Mutations at the interface of a minibinder with a DUF2846 protein

A phenylalanine on a surface loop is the most distinctive residue of this site on the DUF2846 domain-containing protein from Cytophagales. The site also offers proline-containing loops and strands rich in lysine and arginine. All structures and binding effects described here were computed, not measured.

Target sequence: MKKGKLVFILLFLSIKQTLLLAQPEPQKSATIHLYQGKVFGLFSAKYRIYANGKLLCKLGRNSHCQIVLPAGQTTFTTKPPFLALTSQPALSLNLEAGKEYYLQGDAKFELFPPNGPLVLTEVVPNPNKLDQINHSKTERSLLTSVE

Starting binder, 76 residues: HELSPEKKKIVIYLASMALSSFDDVDEEDEEIAVQMVRNNKIDELKKYLTDIVAKYGNDDDEDYKYPLEIIFKLLQ

Modelled complex:
């Protein structure tokens, strides 16, 4: 019993140390945190979020999604379900390798239709914002292999 | 059973909102439901939506349920 616990502790510590040493700084990529806050209403829809035309995730109310993207010029767009609108909001950033970006999505309140466009803005995270993000629902990355 | 043009618009809107809640439902899958509404394929639409909920439904995310309840009432 006591020897088995010691072996697990040493193995666990070794695994942690190996993971830290084996995880090099991503020199070619940046991390994107997408967030939408709480939205009041009976109806809610998830917005499709794209980077350079590639689907990143479906972002619902009070939710967030973490995506790793290549560094470089990147244009983010959003699309509501059943797009009847002619314009898609866009945010363009030059992503720097090794940096983290926080993008907040806000939809205009419209009584009808409730699916107004989701506008992304870059925000500087403060403790309150990070707390809101961390308590929000985690959306799954839908990003497939980079071509 | 044929749907009025006004009911078709409402059903398409509600179906799109409900289907958006499922990560594995893409735009082509949503368009299938839209075409079922446009072509008055009511029984096929009911089965399609029911199958999607059975396959991808999650008791922790209920935002799709209210739109679907309204759809099924409209399709009676």

In the starting model, binder helices 1 and 4 met around that phenylalanine, target F43, while the loop after helix 1 hydrogen-bonded to target R48 and K58. Each design mutated the parent sequence, the best binder so far, and only an improvement replaced it.

1. D26Q+Y66R changed a binder loop residue that grazed target R48 and a helix 4 tyrosine that packed against target L42 and F43. The pair left a weaker predicted binder. Q26 brushed R48 and L55, R66 retained only F43, and binder D61 lost its salt bridge to target K46. Arginine probably suited the hydrophobic patch poorly, although either mutation could have been responsible.

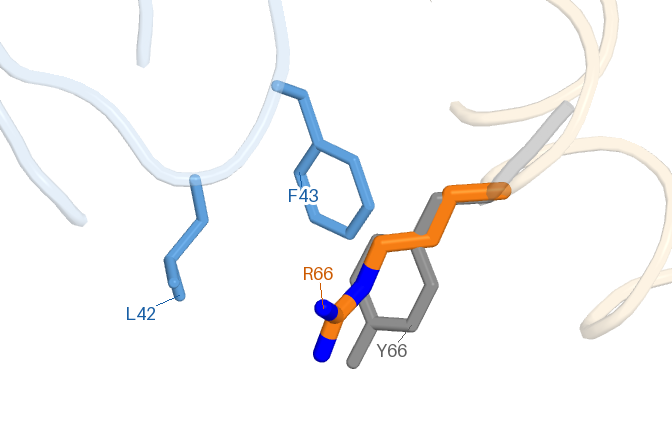
Y66R beside target L42 and F43, with the old side chain gray, the new one orange and target residues blue. Only one of the repeated predictions is pictured each time, with dashes for its possible hydrogen bonds; only those that persist from model to model count as bonds in the text.

2. L14Y+S20E altered helix 1, where L14 rested on target F43 and S20 lay against target K46 and P81, hydrogen-bonding to the K46 backbone. The resulting binder was predicted to grip far less firmly than the parent. No reliable pose emerged. Glutamate may have overfilled the serine's space, but the tyrosine's effect could not be separated.

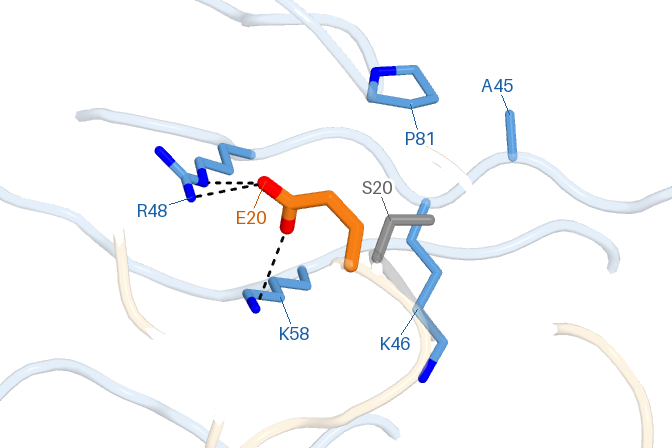
S20E with target A45, K46, R48, K58 and P81.

3. Y13F+D61E removed the hydroxyl from a ring touching target P114 and lengthened the acid paired with target K46. Predicted binding was on par with that of the parent, which was retained. F13 reached target F82, P113 and P114, binder I12 left F82, and E61 paired with target K137. These exchanges may have balanced out.

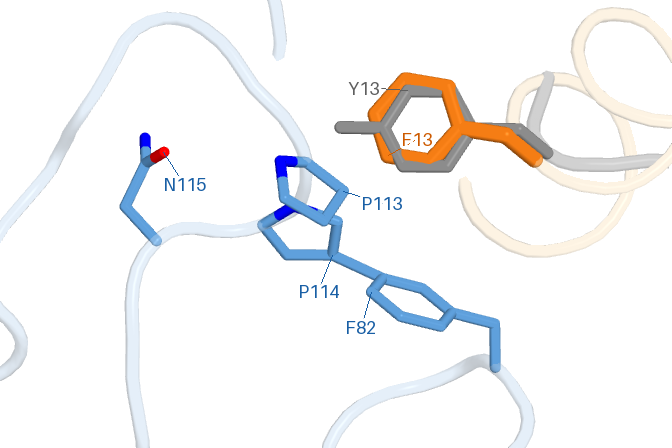
Y13F with target F82, P113, P114 and N115.

4. D26F+R38I placed hydrophobic residues at positions that had only skimmed target R48 and F82, respectively. The expected effect on affinity was strongly detrimental. F26 packed on target L55, while I38 made no lasting contact. Binder S16 lost F82, V25 lost its backbone bond to R48, and D61 lost K46, so the new packing may have come at the cost of the wider fit.

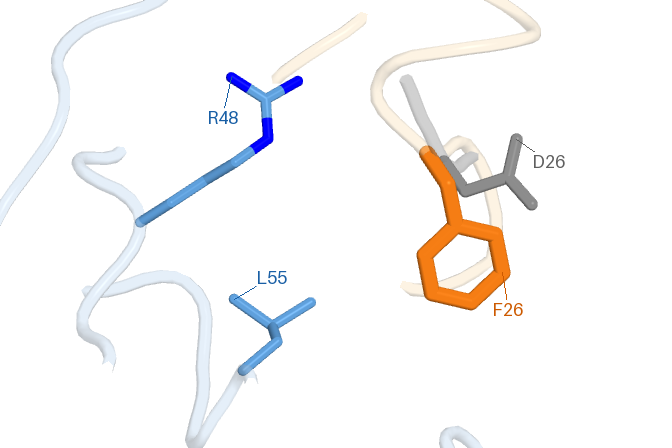
D26F with target R48 and L55.

5. Y66D put an acid in place of the ring lying on target L42 and F43. This left the binder weaker in the prediction. D66 touched only F43, and binder S16 parted from target F82. As with arginine, a charged group seemed a poor partner for these nonpolar side chains.

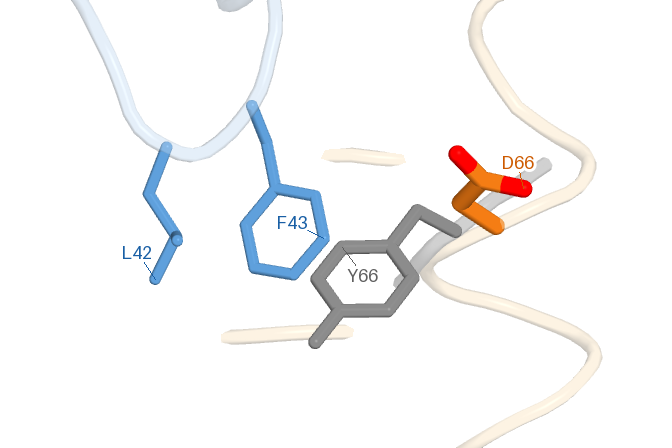
Y66D with target L42 and F43.

6. S16T added a methyl group to a helix 1 serine set against target P81 and F82. The modelled grip was about as firm as before, and the parent stood. T16 kept only P81, while binder Y13 replaced I12 on F82. This edge of the interface apparently tolerated some reshuffling.

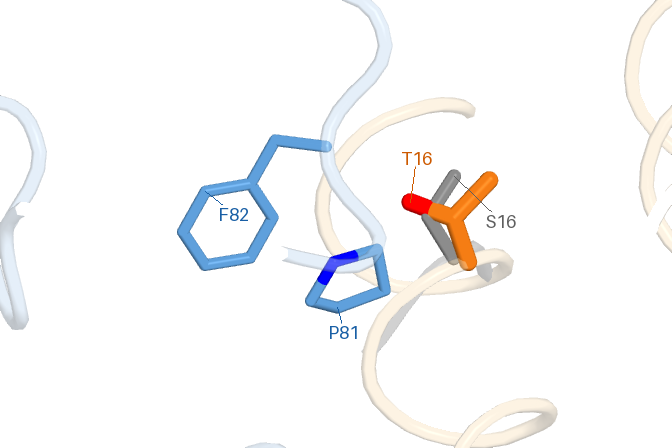
S16T with target P81 and F82.

7. D61S removed the binder loop charge that paired with target K46. Predicted binding was worse than that of the parent. S61 found no steady partner, though binder Y13 gained target F112. Since the glutamate design had kept a lysine partner and held level, the negative charge probably mattered here.

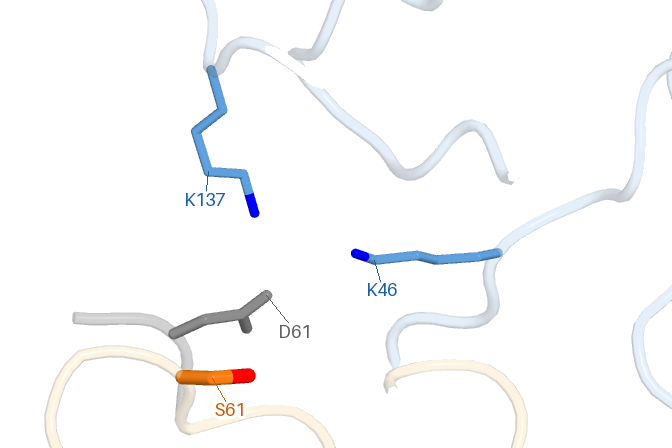
D61S with target K46 and K137.

8. D26M replaced only the aspartate at the fringe of target R48. The computed effect on affinity was detrimental. M26 likewise grazed R48, while binder I12 lost target F82 and D61 lost K46. The local contacts did not explain this, though aspartate may have helped shape the binder's loop.

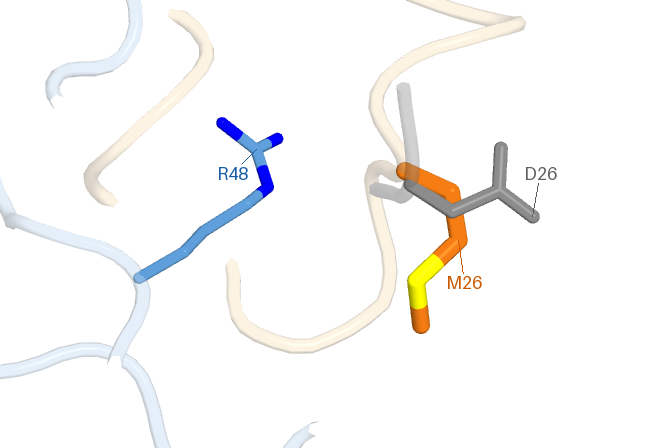
D26M beside target R48.

9. L14V shortened a helix 1 side chain that packed against target F43. It left a binder predicted to be weaker. V14 scarcely reached the ring, and the contacts of binder I12 with F82 and D61 with K46 disappeared. Valine was probably too short to cover F43.

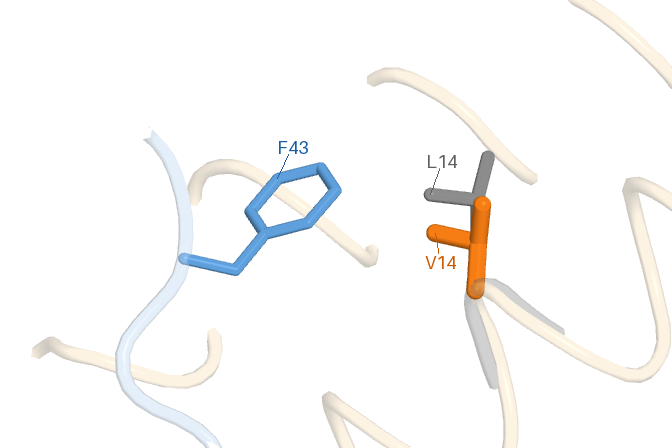
L14V beside target F43.

10. E30P+Y66F replaced the helix 2 glutamate paired with target R48 and stripped the hydroxyl from the ring on target L42 and F43. The predicted grip was much looser than the parent's, and the binder could not be placed with confidence. Proline both removes the charge and tends to break helices, making it the likelier cause, though it was not tested alone.

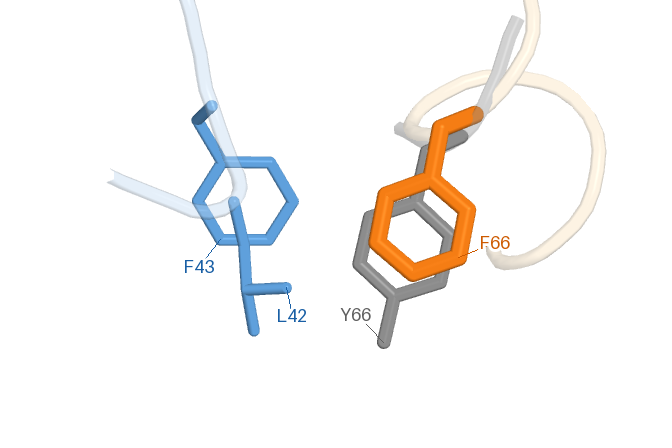
Y66F with target L42 and F43.

11. L14F exchanged the leucine on target F43 for an aromatic residue. Modelled binding was worse than that of the parent. F14 still packed on F43, but binder S16 lost target F82. The larger side chain may have shifted helix 1 in this sequence.

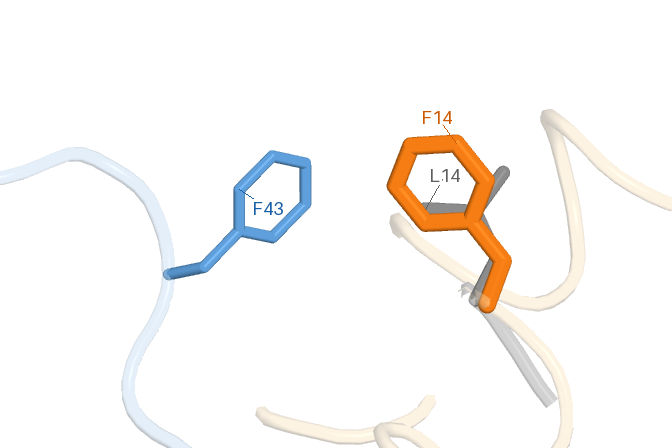
L14F beside target F43.

12. D23E+D26E lengthened two binder loop acids. D23 had formed a salt bridge with target R140 and packed on it and L142, close to the like-charged E139, whereas D26 had grazed R48. The expected effect on affinity was unfavorable. E23 kept its bridge and bonded to the R140 backbone, but lost L142 and remained near E139. E26 stayed marginal, and binder D61 lost K46. Retaining the charges was apparently not enough.

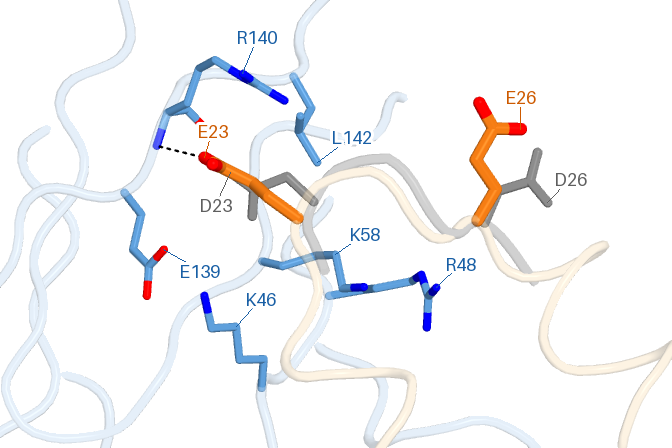
D23E+D26E with target K46, R48, K58, E139, R140 and L142.

13. M17A+D26E truncated the helix 1 methionine spanning target F43 and A45 and again extended the acid near R48. Together they left a weaker predicted binder. A17 only brushed A45 and P81, and E26 only brushed R48. Binder Y13 gained F82, while D61 lost K46. Uncovering F43 was a plausible cost, but every design with a change at position 26 had also fallen behind.

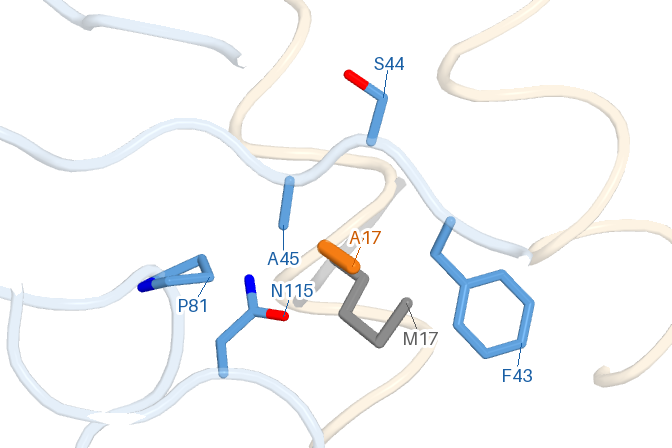
M17A with target F43, S44, A45, P81 and N115.

14. Y66L substituted an aliphatic residue for the tyrosine on target L42 and F43. It yielded a binder predicted to grip more firmly and became the new parent sequence. L66 kept both partners, unlike arginine or aspartate. With the same residues in contact, the gain may have reflected a snugger, wholly nonpolar fit.

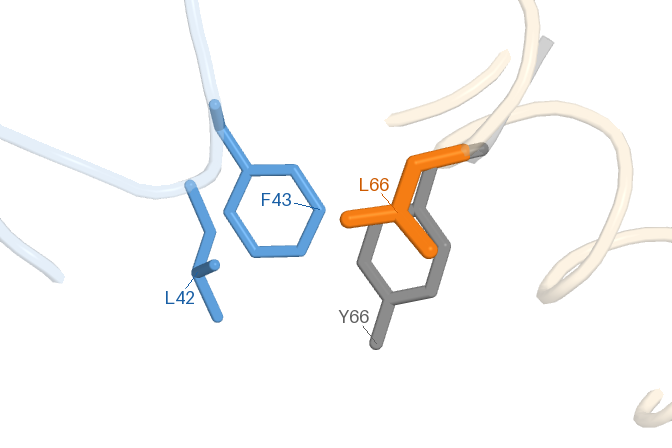
Y66L with target L42 and F43.

15. L66Y+P67L restored the tyrosine where leucine covered target L42 and F43, and replaced the adjacent proline, also on F43. Predicted binding was worse than that of the new parent. Y66 only grazed L42, although L67 packed on F43. Binder L14 lost F43, and D61 lost the bridge it now made with target K137. The reversion alone could have explained a decline, leaving the role of P67L uncertain.

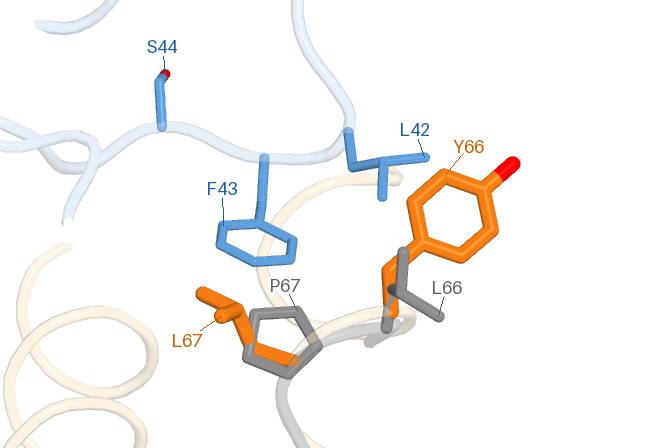
L66Y+P67L with target L42, F43 and S44.

16. V25H+L66Y changed the loop valine whose backbone bonded to target R48 and K58, and again replaced the leucine on L42 and F43. The computed effect on affinity was severely detrimental, and no dependable pose was found. The design differed from the well-placed starting binder only by V25H, which implicated the histidine. It may have distorted the loop that presented those backbone bonds.

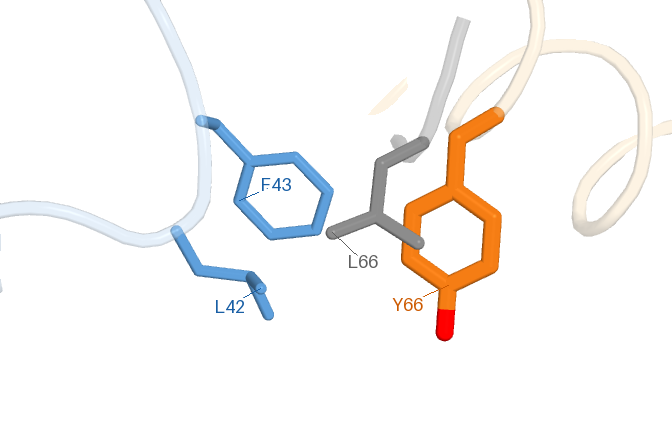
L66Y with target L42 and F43.

17. L14F+S21Q enlarged the residue on target F43 and a helix 1 serine that hardly reached target K46. The pair left a stronger predicted binder and was carried forward. F14 stayed on F43. Q21 packed against K46, bonded to it through backbone, and hydrogen-bonded to the backbone of target S44. Because L14F alone had been unfavorable, the glutamine's reach was the likelier source of the gain, but Q21 was never isolated and F14 may have behaved differently alongside L66.

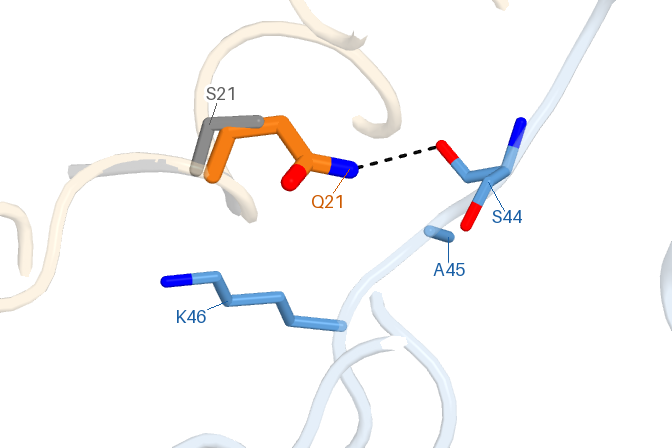
S21Q with target S44, A45 and K46.

The best design overall was therefore L14F+S21Q+Y66L, which had a confidently modelled interface and was predicted to bind far better than the starting sequence.

Final binder: HELSPEKKKIVIYFASMALSQFDDVDEEDEEIAVQMVRNNKIDELKKYLTDIVAKYGNDDDEDYKLPLEIIFKLLQ

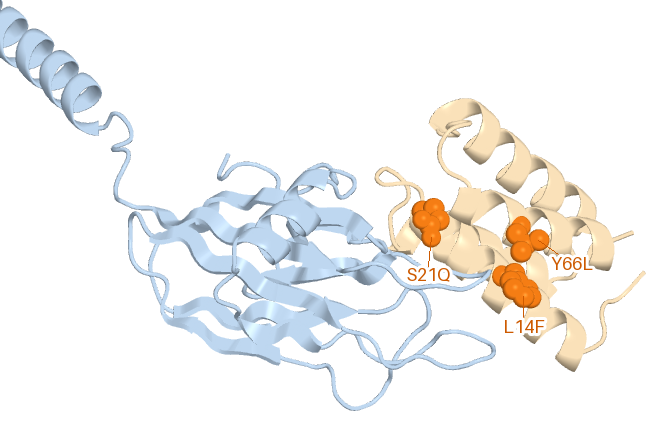
The final complex, with the target pale blue, the binder pale orange and side chains that differ from the start as orange spheres.

The predictions favored a nonpolar cradle for target F43, formed by binder positions 14, 17, 66, 67 and 70. Leucine was the best residue tried at 66, where it also covered target L42. Position 14 appeared to need at least the reach of leucine, and phenylalanine succeeded only alongside Q21 and L66. Next to this cradle, a small serine at 20 and a glutamine at 21 supplied hydrogen bonds to the target backbone at K46 and S44, while the backbone of binder L19, S20, F22 and V25 held target K58.

The target's basic residues were matched by binder acids in the final model: D23 with K46, D24 with R140, E27 with K79, E30 with R48, D61 with K137 and D63 with R61. Conservative changes at 13, 16 and 61 were tolerated. The predictions argued against charge at 66, shortening at 14, loss of the acid at 61, histidine at 25 and replacement of D26, despite its marginal contact. S20E, E30P, M17A and R38I also appeared unpromising, although each was tested only with another mutation.